# Fitting a nanobody to a helix, loop and strand surface of CutA

This site on the divalent-cation tolerance protein CutA poses a mixed chemical problem. Its aromatic and aliphatic side chains offer surface to bury, but they lie among glutamates and exposed backbone groups that need hydrogen-bond partners once water is displaced. A binder has to satisfy both across helices, loops and strands.

CutA sequence: MYSVALITCPNSTVAETIADTLVNRKLAACVNIIPSIKSVYVWEGKVEKSDELLLMAKTQSKLVPSLTEVVKEIHPYECPEIISLNIEGGYPPYLKWIMDSTS

Starting nanobody (VHH): EVQLVESGGGLVQAGGSLRLFCAASGFPLSLYTTAWLRQAPGKRREWVAMIIRGGVTYYADSVKDRFTISRDNAKNTVSLQMNSLKPEDTAIYFCAAAPPGSIIPPDHFAHWGQGTQVTVSS

In silico complex, binder last:
């Protein structure tokens, strides 16, 4: 029904551009921008750490494929992190607002 | 063999302009995210401008509206037009291209040029 899409971005300029695009195109009701995350991963055989930003986009689950295609078009990573979690429940007026804002 | 070669650096007075070029051989820049980065003495390397596969561009706040990145697919080059230059733009400028299938920040670029010096005098 509803989902949070998680999108990792390399800098605030990219994060703000994606957030604005998703809201303006009604692909998300709201996008939280978490301004400082540390990403830990293996790159070329060793553990690397990078500073990134995380977007949390609240939307309808049915819109996640369209949201994904739009993000792919403007994201500077060739294979960007775009994953989603189901919103199991919540405050009903807020959930309705998600639907109304993305319709 | 895959190579990136920068050119166009030099000395310029504040308020002046320069155009940097990055020529690629061994791979088509049109399929990669390409970036210009710079490193001033004693400072960390920082991203300046990016152009992605589909042609969308991004700029660091410090250069927005003064610098323009563009790509010429026929010549397999990316350029950086730098206008209204300031002494704080003084740095070695690097061209870099992201690896195929990259899921990590741009500073893990697969291909790097050797850099070209830009010096802006007051």
């Amino acid at each position: 029904m509803y989902s949070v899409a998680l999108i990792t971005c390399p800098n605030s300029t990219v994060a703000e551009t994606i957030a604005d695009t998703l809201v303006n195109r009604k692909l998300a009701a709201c996008v939280n921008i978490i301004p400082s995350i540390k990403s830990v991963y293996v790159w070329e055989g060793k553990v690397e750490k990078s500073d990134e930003l995380l977007l949390m986009a609240k939307t309808q689950s049915k819109l996640v494929p369209s949201l994904t295609e739009v993000v792919k078009e403007i994201h500077p990573y060739e294979c960007p992190e775009i994953i989603s979690l189901n919103i199991e429940g919540g405050y009903p007026p807020y959930l309705k607002w998600i639907m109304d804002s993305t319709s | 063999e895959v190579q990136l070669v920068e050119s166009g650096g030099g000395l310029v007075q504040a308020g002046g302009s320069l155009r940097l070029f990055c020529a690629a051989s061994g791979f088509p820049l049109s399929l990669y995210t390409t970036a210009w980065l710079r490193q001033a003495p004693g400072k960390r390397r920082e991203w300046v401008a990016m152009i992605i596969r589909g042609g969308v561009t991004y700029y660091a706040d410090s250069v927005k509206d003064r610098f323009t990145i563009s790509r010429d697919n026929a010549k397999n080059t990316v350029s950086l037009q730098m206008n209204s230059l300031k002494p704080e733009d003084t740095a070695i400028y690097f061209c870099a291209a992201a690896p195929p299938g990259s899921i990590i920040p741009p500073d893990h670029f697969a291909h790097w040029g050797q850099g070209t010096q830009v010096t802006v005098s007051s």

All structures and binding changes here are a model's predictions for each variant's interface, not measurements. Numbering runs sequentially along each chain and follows no antibody scheme.

At the start, the nanobody's T33 in CDR1 and its M50, I52 and Y58 in CDR2 gather around target P76, while framework W47 rests on target N11 and T13. CDR3 runs along the backbone of target E78 and C79, then crosses to target Y41 and W43 on the strands. Each mutant is built on, and compared with, the working design, meaning the best one so far.

## I103F/I104G

The I103F/I104G mutant, set against the starting nanobody, is a stronger predicted binder. In CDR3, F103 lies against target C79 as the isoleucine did. Position 104 gives up its packing on target Y41 and W43, and the glycine only grazes target Y77. Binder P106 leaves target P10 and Y77 to take over the vacated aromatic pair, binder P105 picks up Y77, and binder H108 loses its hydrogen bond to Y41.

Glycine may let the loop settle differently, though its effect cannot be separated from the phenylalanine's. Both substitutions enter the working design.

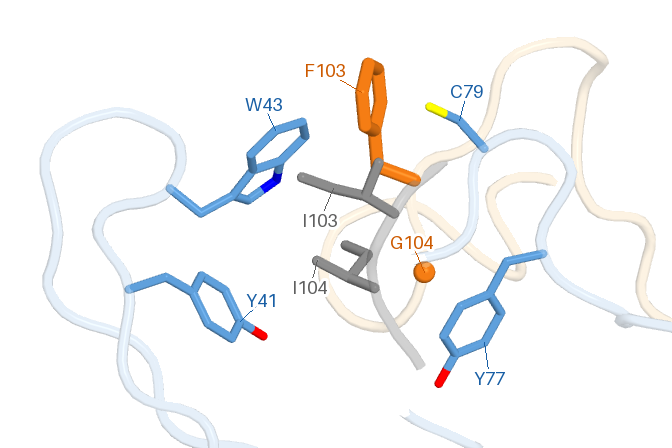
I103F/I104G beside target Y41, W43, Y77 and C79, with old side chains gray, new ones orange and target residues blue. Each close-up shows one of several predicted models, with close polar atoms joined by dashes; only those that persist from model to model count as bonds in the text.

## Y58I/G101F

When Y58I/G101F is introduced, the predicted complex is far weaker. Binder Y58 normally covers target T13, V14, T17 and P76 and hydrogen-bonds to the backbone of target I74, while G101 in CDR3 bonds through its backbone to target E78. The mutant cannot be placed reliably, so its contacts are unknown. Lost reach at 58 or added bulk at 101 could be responsible, and neither change is kept.

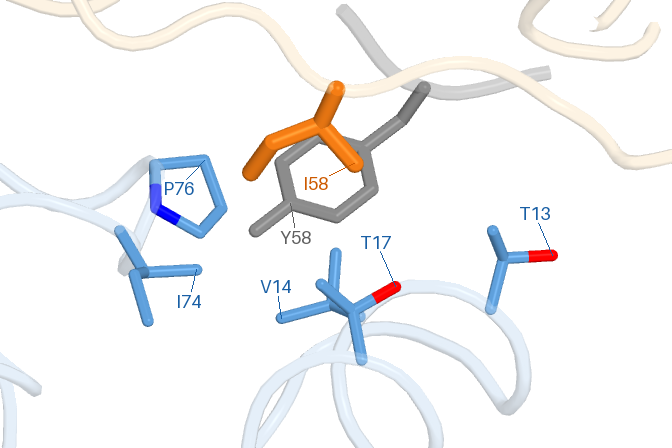
Y58I with target T13, V14, T17, I74 and P76.

## G54S

Per the model, binding after G54S moves neither up nor down to any real extent. This CDR2 glycine has no consistent contact, and serine adds a hydrogen bond to the backbone of target E73. Elsewhere, binder P106 comes off target W43. The new bond may merely replace one to water, or be offset by the lost packing. The working design retains glycine.

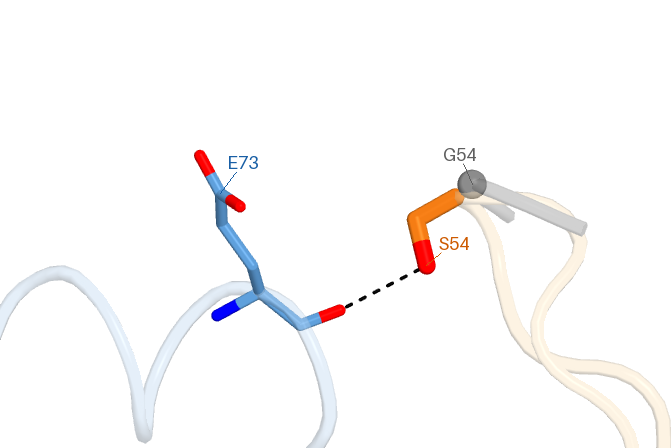
G54S next to target E73.

## Y58H/P106W

Predicted affinity after Y58H/P106W is sharply reduced, and the pair is dropped. Histidine shortens the ring that spans the target's helical patch and P76, while tryptophan puts a large indole where the CDR3 proline meets target Y41 and W43. With no dependable structure for the mutant, the loss cannot be assigned to either.

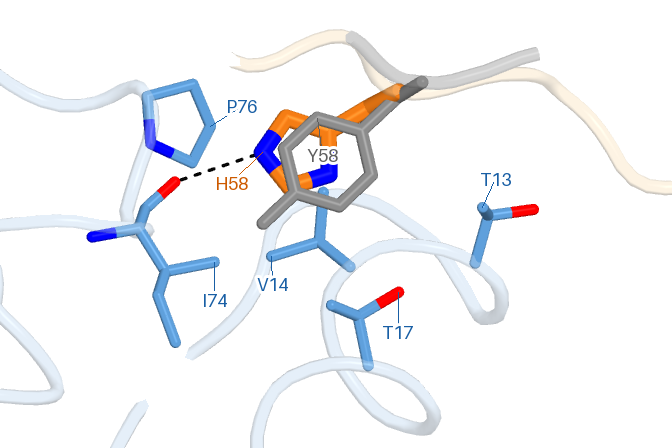
Y58H among target T13, V14, T17, I74 and P76.

## Y58R

The Y58R mutant, set against the working design, is a much weaker predicted binder and is discarded. Its binding geometry is uncertain, but here position 58 is changed alone. Arginine has length and hydrogen-bond donors, yet a flexible, charged chain is probably a poor replacement for a ring lying on target V14 and P76.

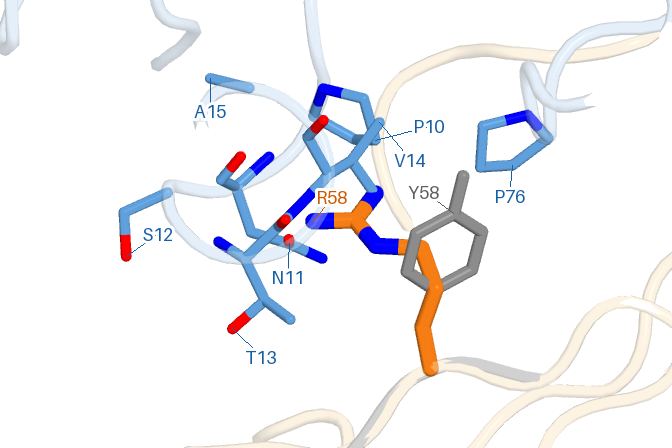
Y58R laid onto the earlier design's pose, near target N11, T13, V14 and P76.

## I52L/G101E

With I52L/G101E, the modelled complex is weaker. In CDR2, leucine keeps the isoleucine's contacts with target I74 and P76, while binder Y58 shifts its packing from P76 to I74. At 101, the backbone hydrogen bond to target E78 gives way to a glancing contact. Binder P106 also loses target W43, and binder H108 loses target P76.

A glutamate placed near another glutamate, at the cost of a backbone bond, is a plausible cause, although the leucine may contribute. Neither is carried forward.

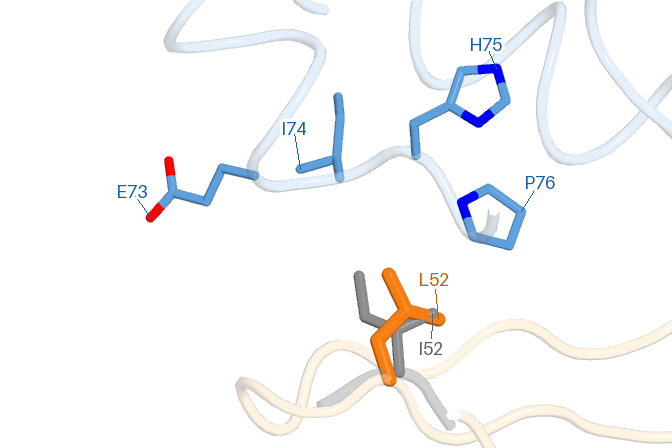
I52L beside target E73, I74, H75 and P76.

## Y58H/P106L

Per the model, binding after Y58H/P106L moves steeply downward, and the working design stands. Leucine could in principle cover target Y41 and W43 as proline does, but no reliable complex emerges. Histidine at 58 has now fared badly with different partners at 106, which casts suspicion on the missing tyrosine without clearing either partner.

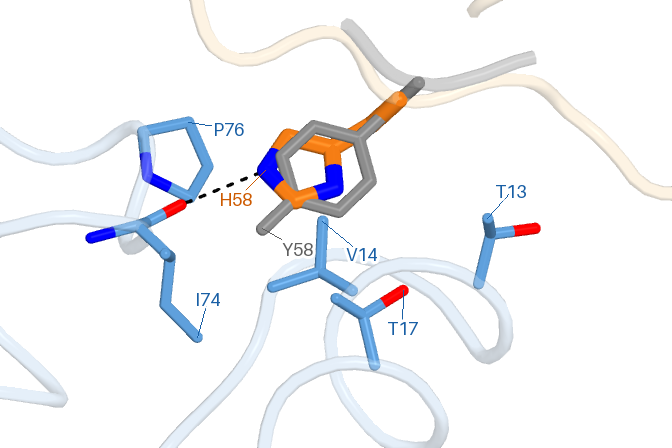
Y58H, from the Y58H/P106L mutant, with target T13, V14, T17, I74 and P76.

## T33Y

Computed affinity after T33Y is greatly reduced, so threonine stays. This small CDR1 residue hydrogen-bonds to the backbone of target P76. The model cannot settle on a placement for the tyrosine mutant, but a long, rigid ring may simply not fit so close to the target loop.

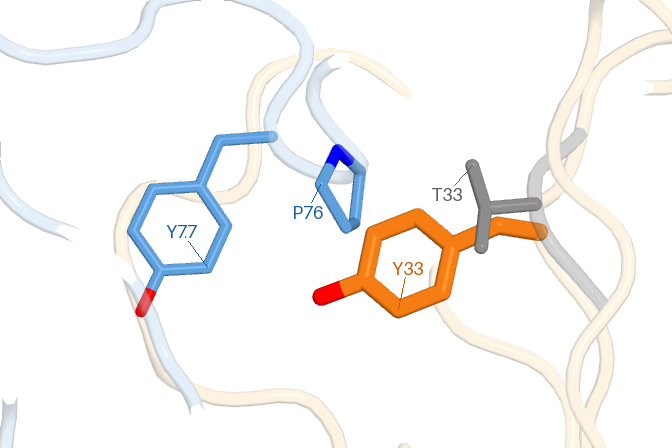
T33Y beside target P76 and Y77.

## T33Y/Y59H

The T33Y/Y59H mutant is predicted to bind far more weakly than the working design and is set aside. Y59 in CDR2 only brushes target T13, and changing it to histidine does not restore a well-defined complex. Since T33Y is damaging alone, the tyrosine near target P76 is probably explanation enough.

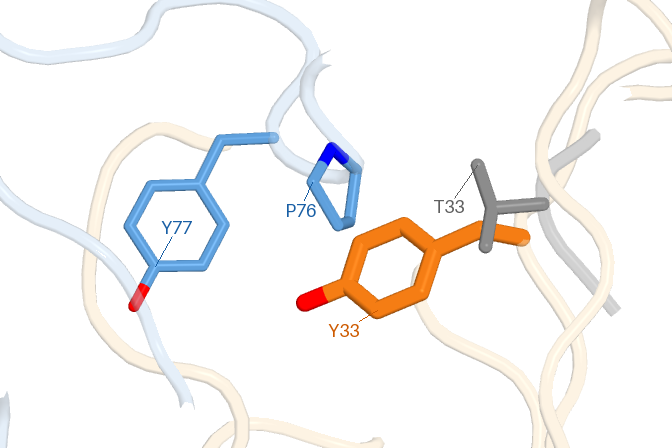
T33Y, from the T33Y/Y59H mutant, with target P76 and Y77.

## G104I/D107G

When G104I/D107G is introduced, the predicted complex is weaker. In CDR3, the original isoleucine replaces the glycine that skims target Y77, and the aspartate resting on target W43 is removed. The new contacts are too uncertain to read. A branched residue at 104 may undo the earlier rearrangement, and glycine at 107 may loosen the loop. Neither is adopted.

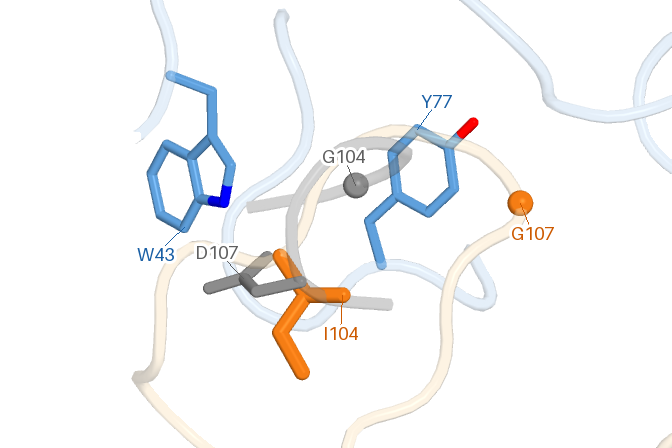
G104I/D107G laid onto the earlier design's pose, with target W43 and Y77.

## P106H

Per the model, binding after P106H moves upward. Histidine keeps the proline's packing on target Y41 and W43 and adds a hydrogen bond to W43. Nearby, binder F103 reaches W43, and binder G104 forms a backbone-to-backbone hydrogen bond with target C79. In exchange, binder D107 leaves W43 and binder Y58 leaves target P76.

An imidazole offers both a flat face and polar nitrogens, which seems to suit this aromatic patch. Removing the proline ring may also free the neighbouring backbone to pair with the target. P106H joins the working design.

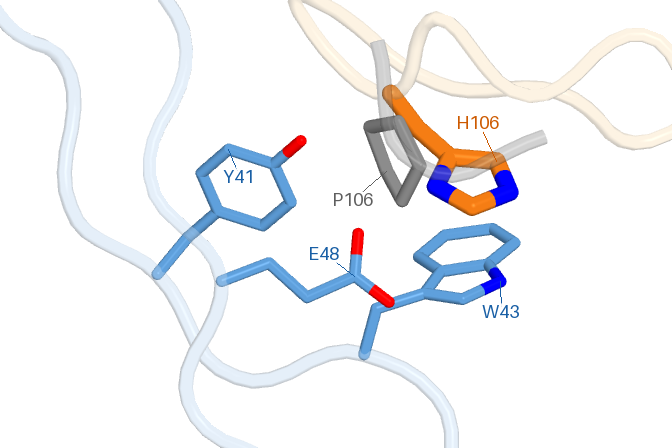
P106H with target Y41, W43 and E48.

## V56W/G101E

Predicted affinity after V56W/G101E is reduced. In CDR2, valine only skirts target E73 and I74, whereas tryptophan lies against target T17 and I74, and binder Y58 regains target P76. However, position 101 again loses its backbone bond to target E78, leaving the glutamate in marginal contact with target W43.

Both G101E mutants lose that bond and fare worse, which suggests that glycine matters here, although neither isolates it. The working design is unchanged.

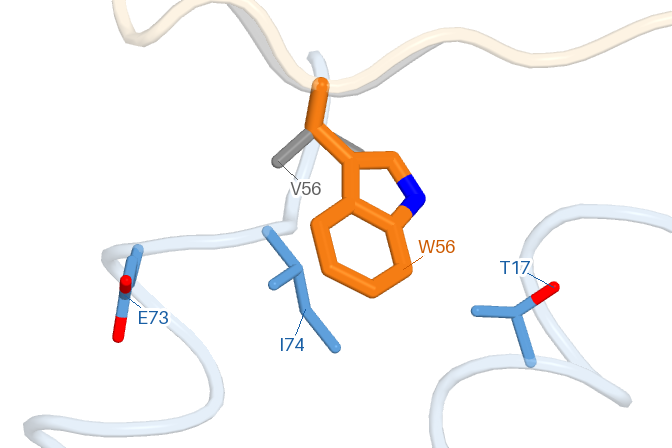
V56W near target T17, E73 and I74.

## Y58F/D107E

The Y58F/D107E mutant, set against the working design, is a weaker predicted binder. Phenylalanine preserves the packing on target T13, V14 and T17 but has no hydroxyl, and the hydrogen bond to the backbone of target I74 disappears. At 107, a faint contact with target Y41 gives way to no consistent contact. The missing hydroxyl looks the likelier cause, and the pair is not kept.

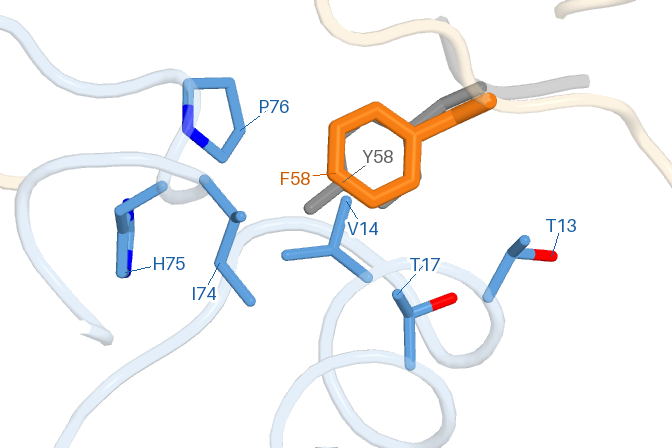
Y58F with target T13, V14, T17, I74, H75 and P76.

## M50Q/Y58K

With M50Q/Y58K, the modelled complex is far weaker and has no trustworthy geometry. M50 ordinarily lies on target P76, while Y58 covers the helical patch and bonds to target I74. An amide and a charged amine probably make this face of CDR2 too polar for the surface it buries. Both are rejected.

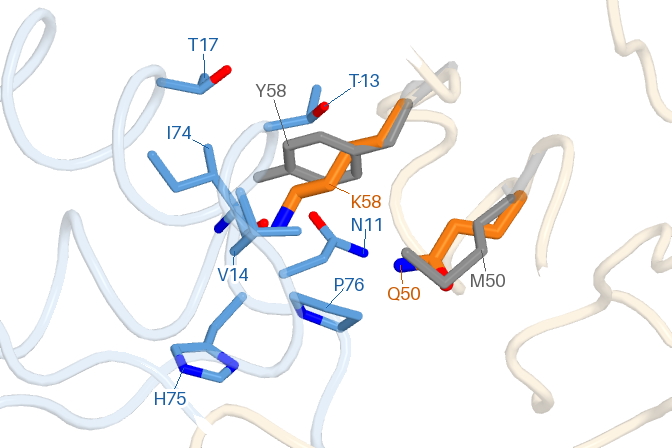
M50Q/Y58K laid onto the earlier design's pose, near target T13, V14, T17, I74 and P76.

## I52F/P105W

Per the model, binding after I52F/P105W falls a long way, and the working design stands. Binder I52 fits against target I74 and P76, and binder P105 against target Y41, S50 and E52. Large aromatics could crowd either spot, and losing proline may also change the shape of CDR3. The mutant's placement is too doubtful to distinguish these possibilities.

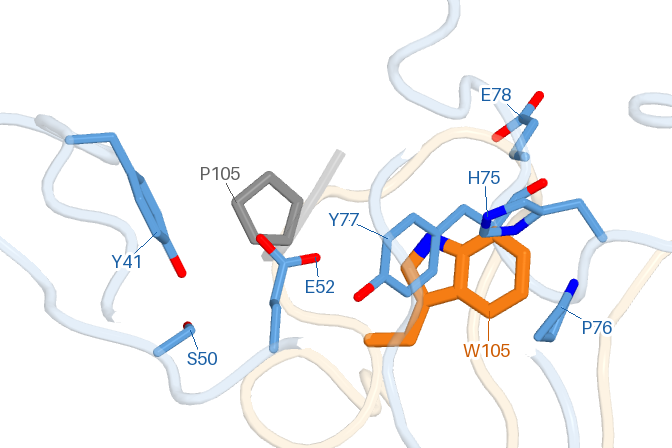
P105W laid onto the earlier design's pose, near target Y41, S50, E52 and Y77.

## Y58M/P105F

Expected affinity after Y58M/P105F is heavily reduced, so neither is retained. Methionine is hydrophobic but supplies neither the ring nor the hydroxyl that Y58 presents to the target helices. Phenylalanine again puts bulk where a compact proline meets the target strands. Either could be at fault, and there is no reliable structure to decide between them.

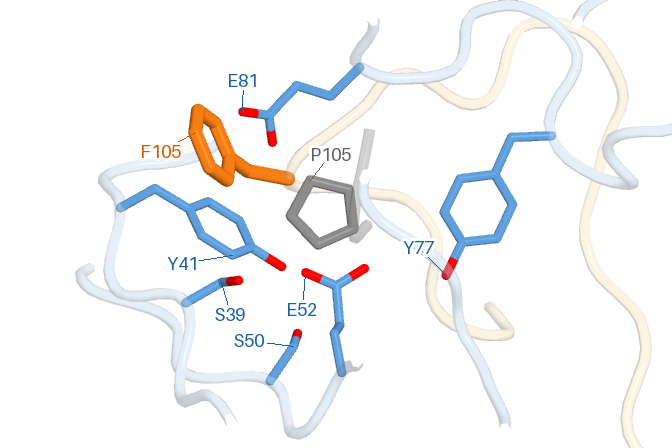
P105F with target S39, Y41, S50, E52, Y77 and E81.

## T33L/D107E

The T33L/D107E mutant, set against the working design, is a much stronger predicted binder. Leucine trades the threonine's hydrogen bond to the backbone of target P76 for packing on that proline. E107, where aspartate only grazed target Y41, now lies along target Y77 and hydrogen-bonds to the backbone of target E78. Binder Y58 gains target P76 and lets go of T13, and binder H106 adds target E48.

The bond at 33 is thus dispensable here, which suggests that tyrosine's trouble was size or shape. Glutamate's extra methylene plausibly provides the reach to E78, but E107 made no such contact alongside Y58F, so context matters and the credit belongs to the pair. Both enter the working design.

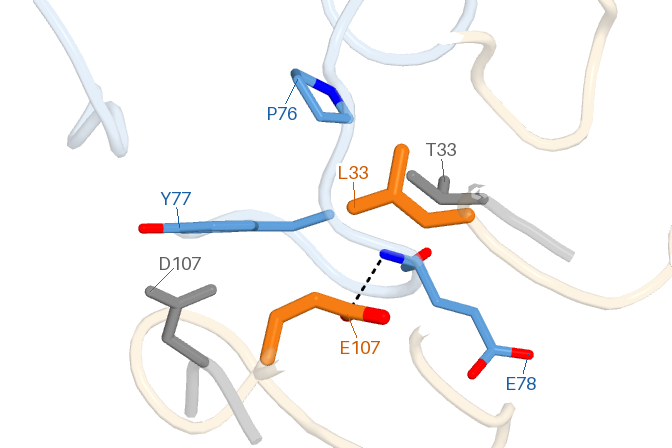
T33L/D107E around target P76, Y77 and E78.

## Y58F

When Y58F is introduced alone, the predicted complex is far weaker. The ring still covers target V14, T17 and P76 and even adds T13, but the hydrogen bond to the backbone of target I74 is gone. Because only the hydroxyl is removed, this is the clearest sign that packing at 58 is insufficient without that bond. Tyrosine stays.

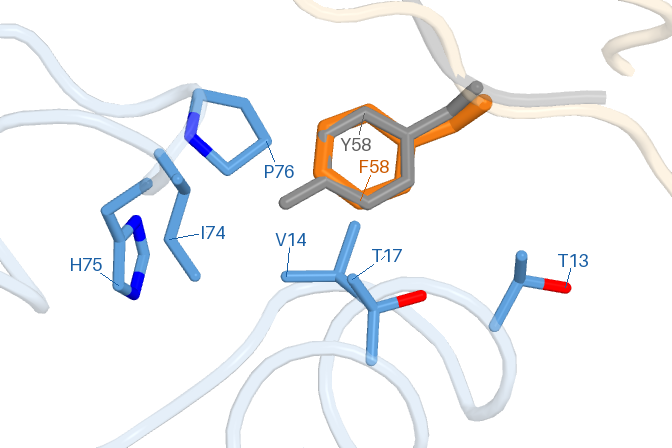
The single substitution Y58F with target T13, V14, T17, I74, H75 and P76.

## P100E/G104P

Per the model, binding after P100E/G104P drops sharply. In CDR3, P100 lightly touches target E78, and its glutamate replacement finds no stable partner. P104 meets target W43, but the glycine's backbone bond to target C79 is lost, consistent with proline having no amide hydrogen to donate.

The nanobody also shifts. Its R53 loses a hydrogen bond to the backbone of target P76, and its P105 loses packing on target S39 and a backbone bond to target Y41, while its Y58 regains target T13. Removing one proline and adding another probably reshapes the loop, and neither change is kept.

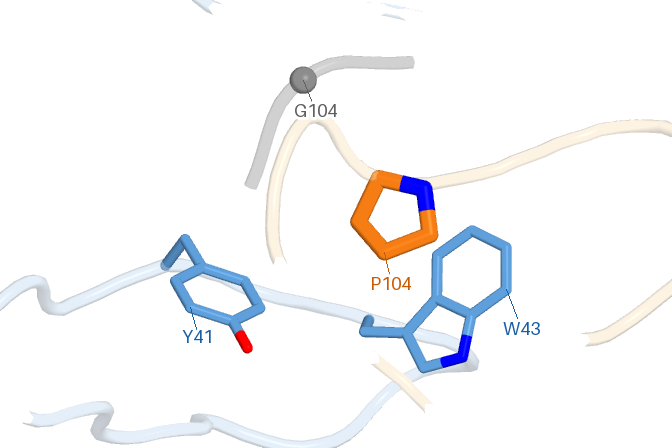
G104P with target Y41 and W43, the old binder laid onto the new pose.

## The final design: T33L/I103F/I104G/P106H/D107E

The best design overall is predicted to bind far better than the starting nanobody, with moderate confidence in its modelled interface.

Final sequence: EVQLVESGGGLVQAGGSLRLFCAASGFPLSLYLTAWLRQAPGKRREWVAMIIRGGVTYYADSVKDRFTISRDNAKNTVSLQMNSLKPEDTAIYFCAAAPPGSFGPHEHFAHWGQGTQVTVSS

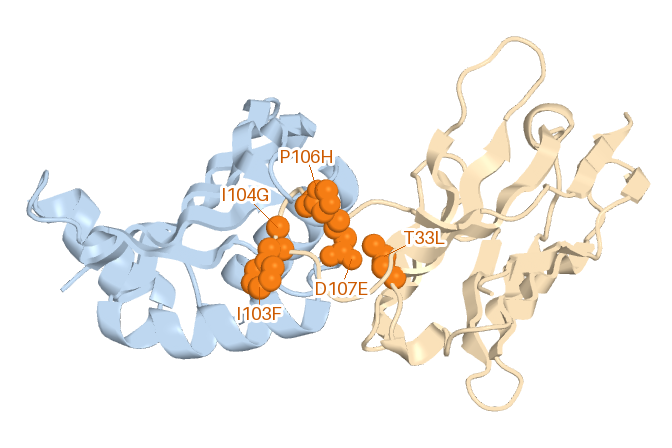
The whole final complex, with CutA pale blue, the nanobody pale orange and the side chains that differ from the start as orange spheres.

## What CutA wants from a binder

Around the target's helices and P76, the predictions favor nonpolar packing secured by hydrogen bonds to the target backbone. Binder Y58 is the best-supported case, apparently needing both its ring and its hydroxyl. Medium-sized aliphatics at binder positions 33 and 52 cover P76, flanked by binder W47 on target N11 and T13 and binder R53 on target P76 and E78.

In CDR3, the predictions favor glycines at 101 and 104, whose backbones bond to target E78 and C79, and a compact proline at 105 against the strands. They favor histidine at 106 for both packing and hydrogen bonding at target W43. Phenylalanine at 103 and glutamate at 107 complete the interface, though each was gained only as part of a pair.

The predictions disfavor replacing binder Y58 or putting tyrosine at 33. With less certainty, because the evidence comes from double mutants, they also disfavor glutamate at 101, isoleucine or proline at 104, and large aromatics at 105. In these models, extra packing does not make up for losing the hydrogen bonds to target I74, E78 or C79.